Designing a minibinder against a ketosteroid isomerase-like protein from Actinomycetes

Target, possibly a single domain of the protein: MVTNRTDEFATALTALEGGGGLDTFLTVFADDVELHRPETQQELDGIDGARSFWRQYLGMFDEIRSDFSRVVDGPVGVLEWTSTGRLASGAPITYAGVSLLDFDDAGKVTRFATYFDTQAFGPTPAAS

Starting binder: GPPTPDEQAALKLFGRAVLLVHQYHADAGIILEDAKEYGISPKETQEKLEKRKRQNFKKAGKFMAKVLALLPEEQKEGYLKALIDEVNQ

The two are predicted to dock like this:
């Protein structure tokens, strides 16, 4: 039976963003997972790396909610998303991106790479 | 008028630098919370904070150097001030 493992990941991430437990979320990852934010040259690995990656993500925001406009299942899973919320500083933020997922035979995520419009974090400084 | 190609590239790179600053602030909060929860010494806590700061700000500085290289001289001070304000929030 083919399951949509990419949809399952999106559901798990939505639960995490809504206040779900981090330890429960981390069960979607393989023990040897690699996590990448290539645009800021960030690479983390293993379950300890995944914990750090997602604690940092949650720690950047007072609240954050991702809406998935496309969920593509396949040998590589693809998520297209827009995230809306508030930075920990209190400033509102909306930004969008794409995440790529690789899976092992057990359906655990072995690679997570995310790319997004980093420009949203640094508005133009002129006139202020 | 619309941003030039250099201004568009600068805005993307500036966004990366600011993101790295936000990531550091999140990490610093986590390091402080863990120190309190697990009884980590003030010296070890400070060492972790300094290491994370160096890692993130080195990367932010490299992106900022590219931002400044793309911008005309009169715009550079505004971008630098904006980054410093994010660092000091």
């Amino acid at each position: 039976m083919v399951t949509n493992r990419t949809d399952e990941f999106a559901t798990a991430l939505t639960a995490l963003e809504g206040g779900g437990g981090l330890d429960t979320f981390l069960t979607v990852f393989a023990d040897d997972v690699e996590l990448h934010r290539p645009e800021t040259q960030q690479e983390l690995d293993g379950i300890d790396g995944a914990r750090s990656f997602w604690r940092q993500y949650l720690g950047m925001f007072d609240e954050i909610r991702s809406d998935f406009s496309r969920v593509v299942d396949g040998p590589v899973g693809v998520l297209e998303w827009t995230s809306t919320g508030r930075l920990a500083s209190g400033a509102p933020i909306t930004y969008a991106g794409v995440s790529l997922l690789d899976f092992d035979d057990a359906g655990k995520v072995t690679r997570f790479a995310t790319y997004f419009d980093t420009q949203a974090f640094g508005p133009t400084p002129a006139a202020s | 008028g619309p941003p030039t190609p250099d201004e568009q590239a600068a805005l993307k790179l500036f966004g990366r630098a600011v993101l790295l600053v936000h990531q550091y602030h999140a990490d610093a909060g986590i390091i402080l919370e863990d120190a309190k929860e697990y009884g980590i010494s003030p010296k070890e806590t400070q060492e972790k904070l300094e290491k994370r700061k160096r890692q993130n700000f080195k990367k932010a500085g490299k992106f900022m150097a590219k931002v400044l290289a793309l911008l005309p001289e009169e715009q550079k001070e505004g971008y630098l001030k904006a980054l410093i304000d994010e660092v000091n929030q």

Every structure here was computed, and every verdict on binding rests on a predicted score for the interface, not on a measurement.

The first variant, L11->I/G15->D/H22->Y/G29->A, was predicted to weaken binding severely and could not be placed reliably on the target. In the starting design's first helix, L11 lay against target Q119 and T124, H22 met target L87, and G29 had no regular partner. G15 grazed target T118, Q119, F121 and G122. An aspartate there may have forced charge into a tight space, though no mutation was tested alone.

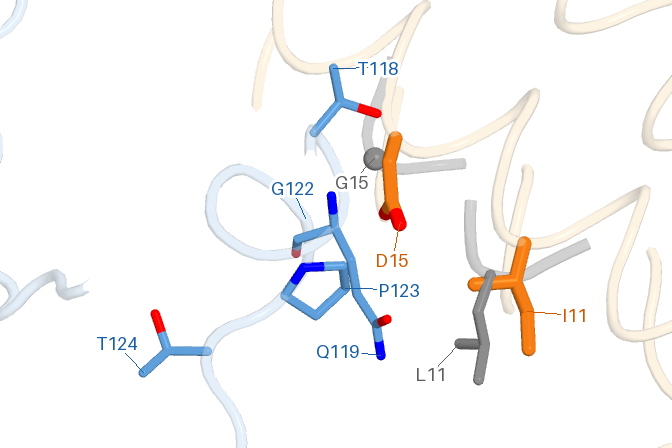
G15->D and L11->I near target T118, Q119, G122 and T124, with old side chains gray, new ones orange and target residues blue. Throughout, dashed lines are the polar contacts of just the one model drawn; some don't hold up in repeat predictions, and the text doesn't count them.

L11->H/K59->T left predicted binding about the same, and the starting design remained the incumbent. Histidine kept the contact with target Q119 but lost T124. In the second helix, threonine gave up the lysine's hydrogen bond to the backbone of target Q41. Binder R16 and Q23 gained hydrogen bonds to the target's E39 backbone and Q42, respectively, perhaps offsetting those losses.

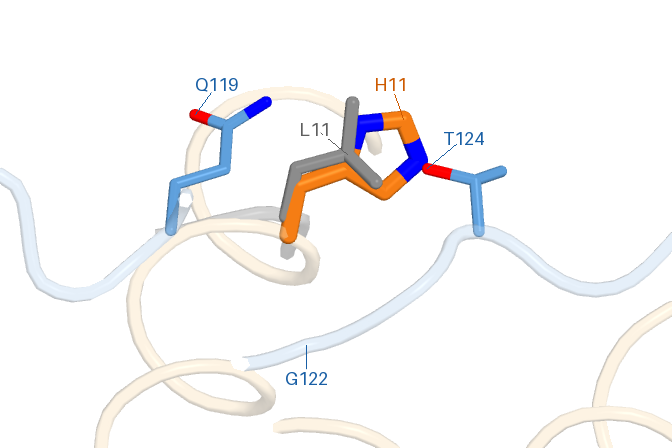
L11->H beside target Q119, G122 and T124.

K12->N/R16->K was neither superior nor inferior by the score and was not retained. Position 12 kept its backbone hydrogen bond to target T118, a bond that needs no particular side chain. K16 rested against target E39 and T118 as arginine had, and its positive charge paired with E39, without a net predicted benefit.

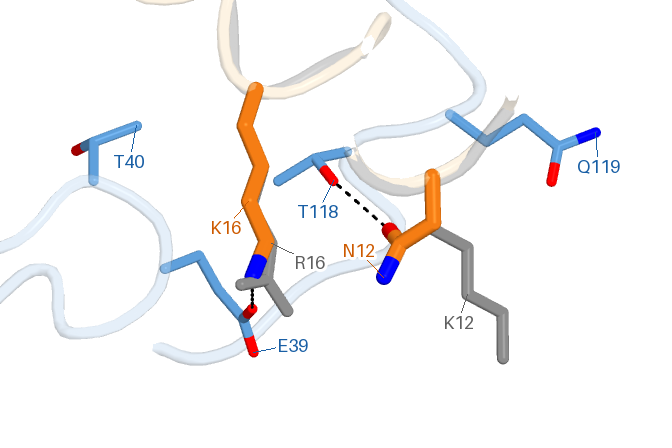
R16->K and K12->N with target E39, T40, T118 and Q119.

R16->H/A26->E/K59->R/Q89->Y was a far poorer predicted binder, with no dependable bound structure. It disturbed R16 at target E39, K59 at target Q41, and the binder's last residue, which only brushed target S89. Binder A26 had nestled against Q56, G59 and M60 on a target helix. Glycine lets a neighboring helix come close, so the longer, charged glutamate plausibly lacked room.

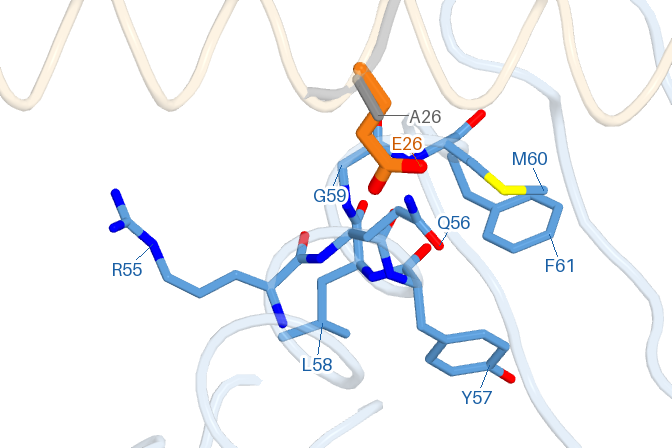
A26->E near target Q56, G59 and M60, with the variant laid onto the earlier design's pose.

Q23->E/E86->Q was expected to enhance affinity and became the incumbent. Binder Q23 had leaned on target Q56 and M60. Glutamate, nearly the same shape, kept those contacts while adding a salt bridge to target R37 and hydrogen bonds to T40 and Q42. An acid suits this cluster of a positive charge and hydrogen-bond donors. In the third helix, Q86 newly touched target P123, and binder R16 now formed a salt bridge with target E39. The network around E23 was the likeliest source of the gain, but both mutations went forward together.

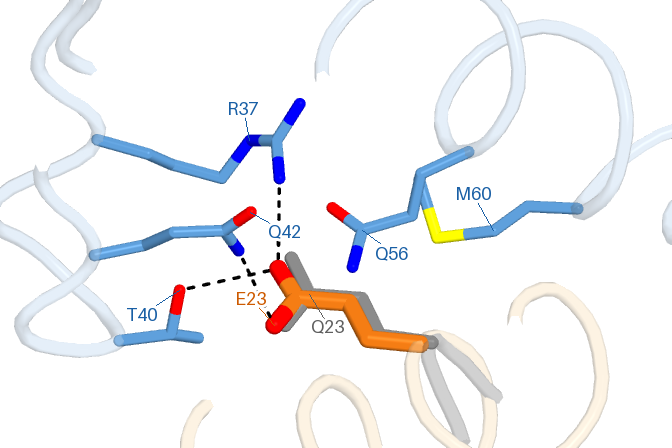
Q23->E among target R37, T40, Q42, Q56 and M60.

With E7->L/F14->M/E23->I/D34->I, predicted binding weakened sharply, and the binder's placement became uncertain. Isoleucine could replace neither E23's polar network nor D34's salt bridge to target R55, so both target arginines presumably lost acidic partners. The variant also removed binder F14's ring from target G122 and P123, while E7 had no stable contact to lose.

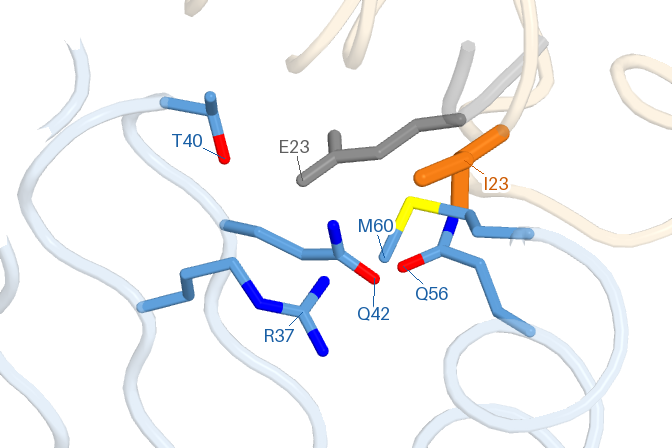
E23->I near target R37, T40 and Q42, with the variant laid onto the earlier design's pose.

F14->D/L19->A/A26->I/K59->R was greatly inferior by the score and yielded no trustworthy complex. Binder L19 had filled a largely hydrophobic patch of target T40, M60, F116 and F121, which alanine would leave mostly empty. Aspartate put charge where F14 had covered target G122 and P123, and isoleucine added bulk opposite target G59. Any of these could have contributed, as could replacing binder K59, by then bonded to the backbone of target T40 and Q41.

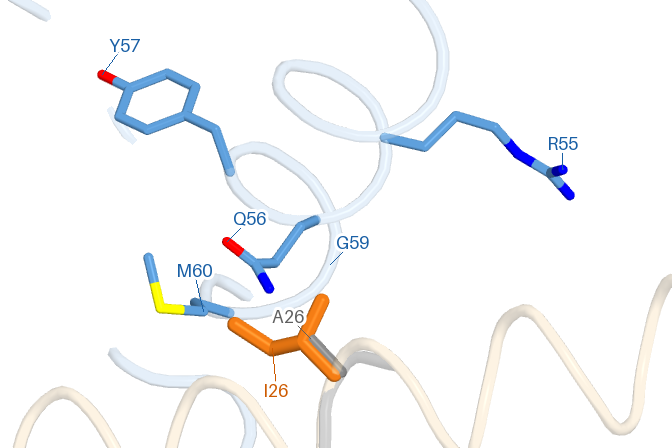
A26->I beside target Q56, G59 and M60, with the variant laid onto the earlier design's pose.

E7->K/L11->I was expected to reduce affinity drastically, and no binding mode could be assigned with confidence. Binder E7 had no consistent partner and L11 touched target Q119, so the contacts explained little. Isoleucine branches close to the backbone and may have fitted this helical position less well than leucine or histidine, but the charge reversal could also have mattered.

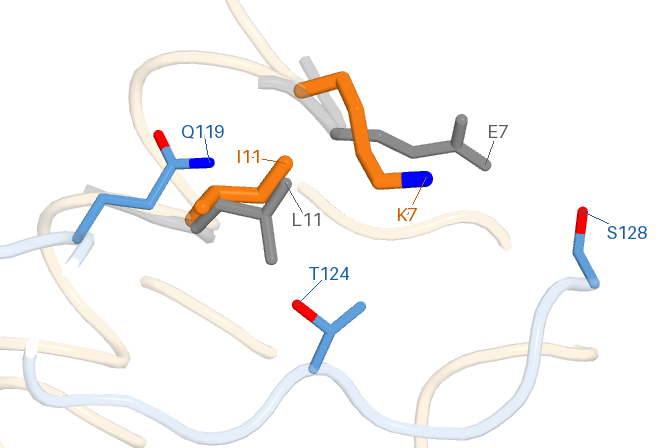
L11->I and E7->K near target Q119, T124 and S128, with the variant laid onto the earlier design's pose.

L11->I/L19->I/K59->P/A82->P also made a much poorer predicted binder whose position was unresolved. Isoleucine changed the shape presented to target Q119 and to the patch around F116 and F121. Proline could not reproduce K59's bonds to the target backbone. Because it lacks a backbone amide hydrogen, it may also have distorted the binder's second and third helices, the latter beside target P125.

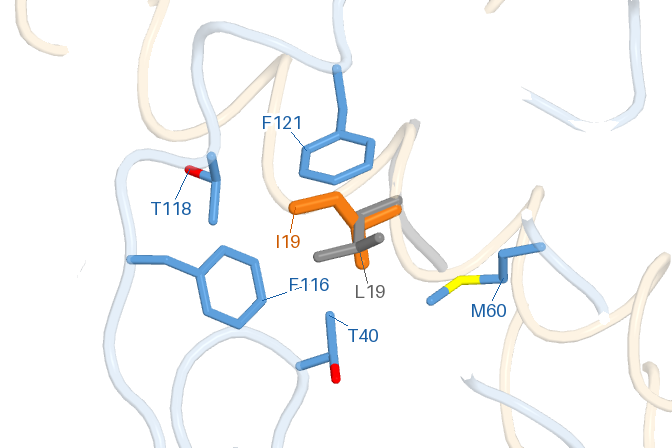
L19->I near target T40, M60, F116 and F121, with the variant laid onto the earlier design's pose.

For A26->Y/D34->E/G78->R/Y79->W, the prediction was far weaker binding, without a credible docked arrangement. Every side chain grew. Binder D34 had paired with target R55 and its replacement kept the charge, while positions 78 and 79 lay by target P125. A tyrosine ring in the close approach to target G59 was a likely obstacle.

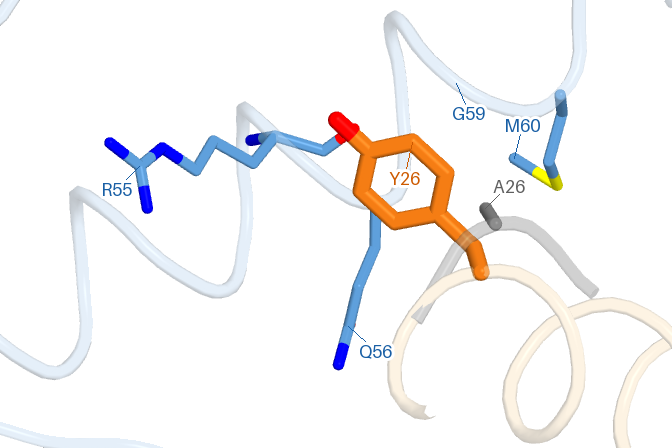
A26->Y with target R55, Q56, G59 and M60.

E7->P/L20->Y/E33->T/F63->M was markedly inferior by the score, although a complex was still modelled. Y20 touched target T40 as leucine had, and position 7 stayed out of contact. Threonine lost binder E33's salt bridge to target R55, and methionine lost F63's contact with target Q41. Binder H22 and E23 also slipped off target M60, suggesting that the fit had loosened beyond the mutated sites.

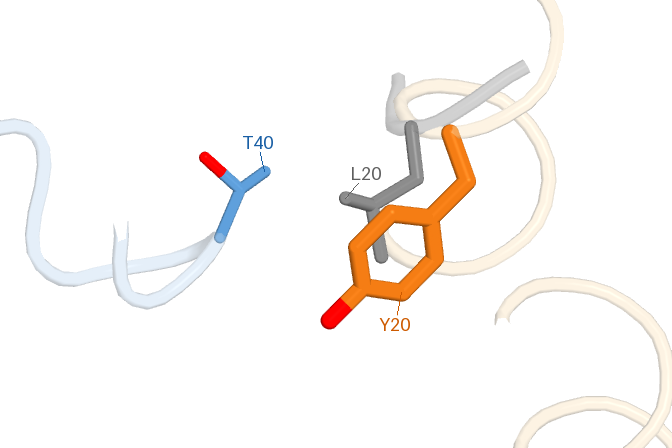
L20->Y next to target T40.

A large drop in affinity was expected for K12->M/A26->L/F63->M/Q86->H, which had no well-defined place on the target. Binder K12 had bonded to target T118 through the backbone, F63 had touched target Q41, and Q86 had met target P123. Leucine now joined glutamate, isoleucine and tyrosine as a larger replacement for A26 in a heavily penalized variant. That pattern suggested a size limit rather than a dislike of one chemistry, though other mutations always accompanied it.

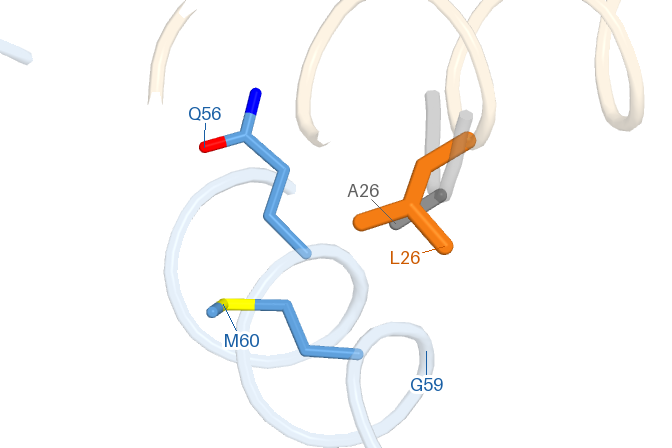
A26->L opposite target Q56, G59 and M60.

L19->Y/L20->N/F63->N/Q75->N was predicted to weaken binding greatly. Y19 still occupied the hydrophobic patch and even hydrogen-bonded to target R37, but binder E23 lost its salt bridge to that arginine. The new bond may therefore have displaced a more useful one. Asparagines at 20 and 63 also let go of target T40 and Q41, while position 75 remained out of contact.

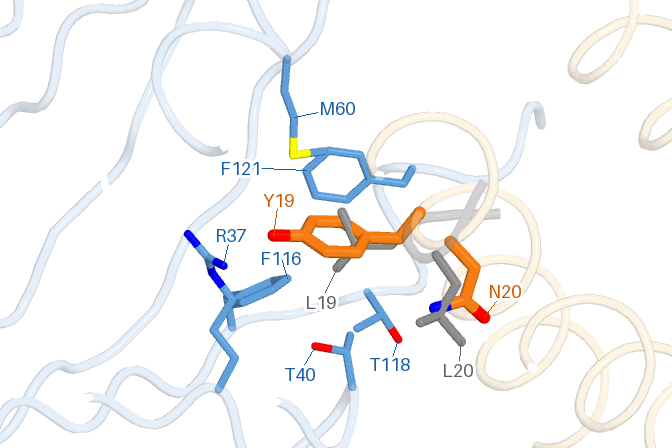
L19->Y and L20->N with target R37, T40, M60, F116 and F121.

K12->R/D27->Y was a poorer predicted binder, though less drastically so. R12 preserved the backbone bond to target T118. Binder D27 had hydrogen-bonded to target Q56, whereas tyrosine lay against Q56 and bonded to Q42 instead. Binder E23 lost its own bond to Q42, and H22 lost target M60 and L87. Again, a larger side chain seemed to gain a partner at its neighbors' expense.

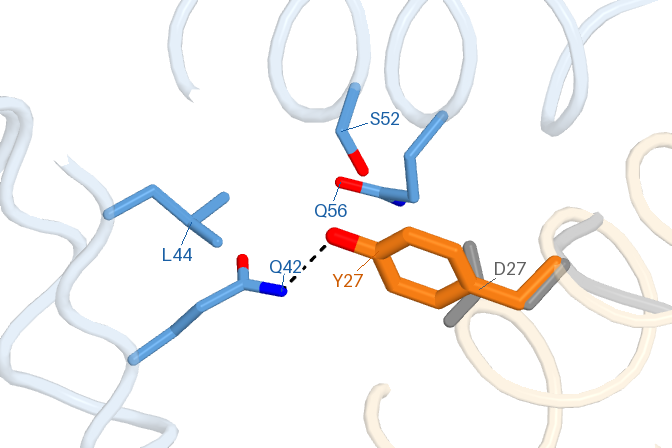
D27->Y among target Q42, L44, S52 and Q56.

By the score, E23->H/D27->S/K59->S/Q75->Y was far inferior to the incumbent. H23 touched target R37 but made neither the salt bridge nor the hydrogen bonds to T40 and Q42. S27 retained the bond to target Q56, S59 no longer reached the target, and Y75 made no lasting contact. Binder R16 also lost its salt bridge to target E39. Stripping polar partners from this stretch of the target probably explained much of the decline.

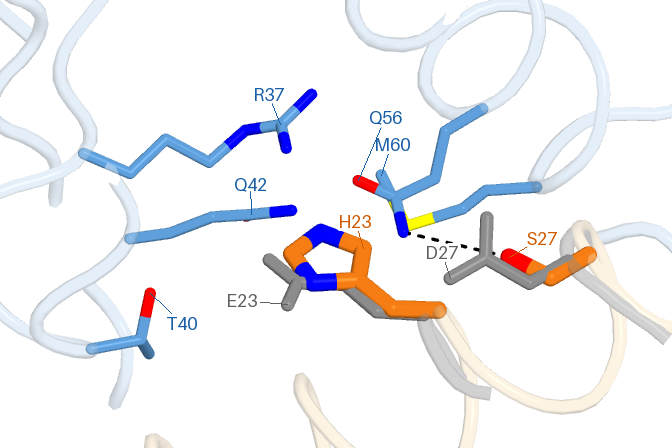
E23->H and D27->S with target R37, T40, Q42, Q56 and M60.

F14->L/Y79->W was expected to reduce affinity. Leucine kept the contact with target P123 but lost G122, perhaps because a flat ring covers a glycine backbone better. W79 sat against target P125 as tyrosine had. Binder E23 also lost its hold on target Q42 and M60, so the cost may not have been purely local.

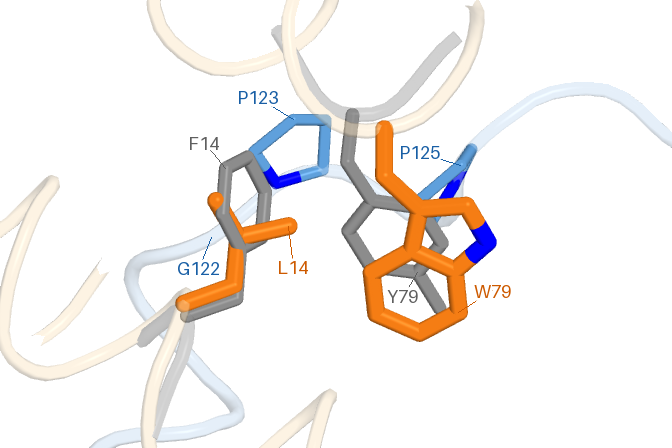
F14->L and Y79->W along target G122, P123 and P125.

R16->Q/F63->Y/L68->K/L80->E was predicted to strengthen binding and replaced the incumbent. Q16 traded arginine's salt bridge for hydrogen bonds to the side chain and backbone of target E39, while still touching T118. Binder K12 now supplied a salt bridge to E39. Where F63 had only rested against target Q41, tyrosine, with its added hydroxyl, bonded to Q41 and the E39 backbone. Such partners suit an exposed, polar loop. K68 and E80 made no persistent target contact, and any effect through the binder's fold or charge could not be separated out.

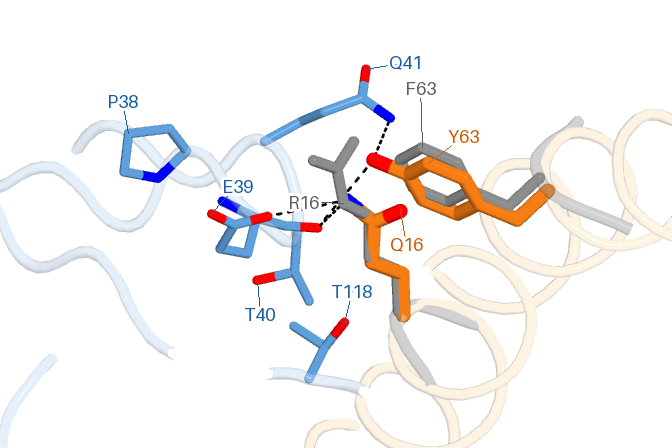
R16->Q and F63->Y with target P38, E39, T40, Q41 and T118.

This last variant was the best overall and a far better predicted binder than the start, with a confidently modelled interface. It carried R16->Q/Q23->E/F63->Y/L68->K/L80->E/E86->Q.

Final binder: GPPTPDEQAALKLFGQAVLLVHEYHADAGIILEDAKEYGISPKETQEKLEKRKRQNFKKAGKYMAKVKALLPEEQKEGYEKALIDQVNQ

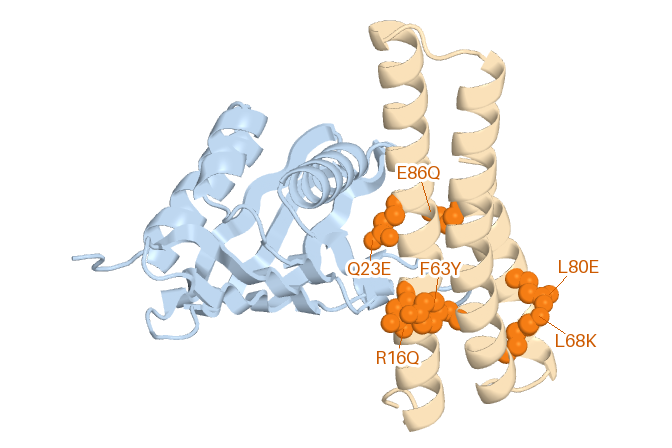
The final complex, with the target pale blue, the binder pale orange and side chains that differ from the start as orange spheres.

The predictions favor a binder whose first helix carries most of the interface. It should offer leucine at 19 to target M60, F116 and F121, phenylalanine at 14 to G122 and P123, and a small residue such as alanine at 26, opposite G59. Glutamate is preferred at 23, facing target R37, T40 and Q42, with a compact polar residue at 27 for Q56 and acids at 33 and 34 for R55. The target's stretch from E39 to Q41 is best met by hydrogen-bond donors, here binder Q16, K59 and Y63. In the third helix, Y79 and Q86 cover target P125 and P123.

The predictions disfavor bulk at binder position 26, charge at 14 or 15, isoleucine at 11, loss of the acid at 23, prolines within helices, and large rings that take partners from neighboring residues. Each of these appeared only alongside other mutations, so they remain inferences.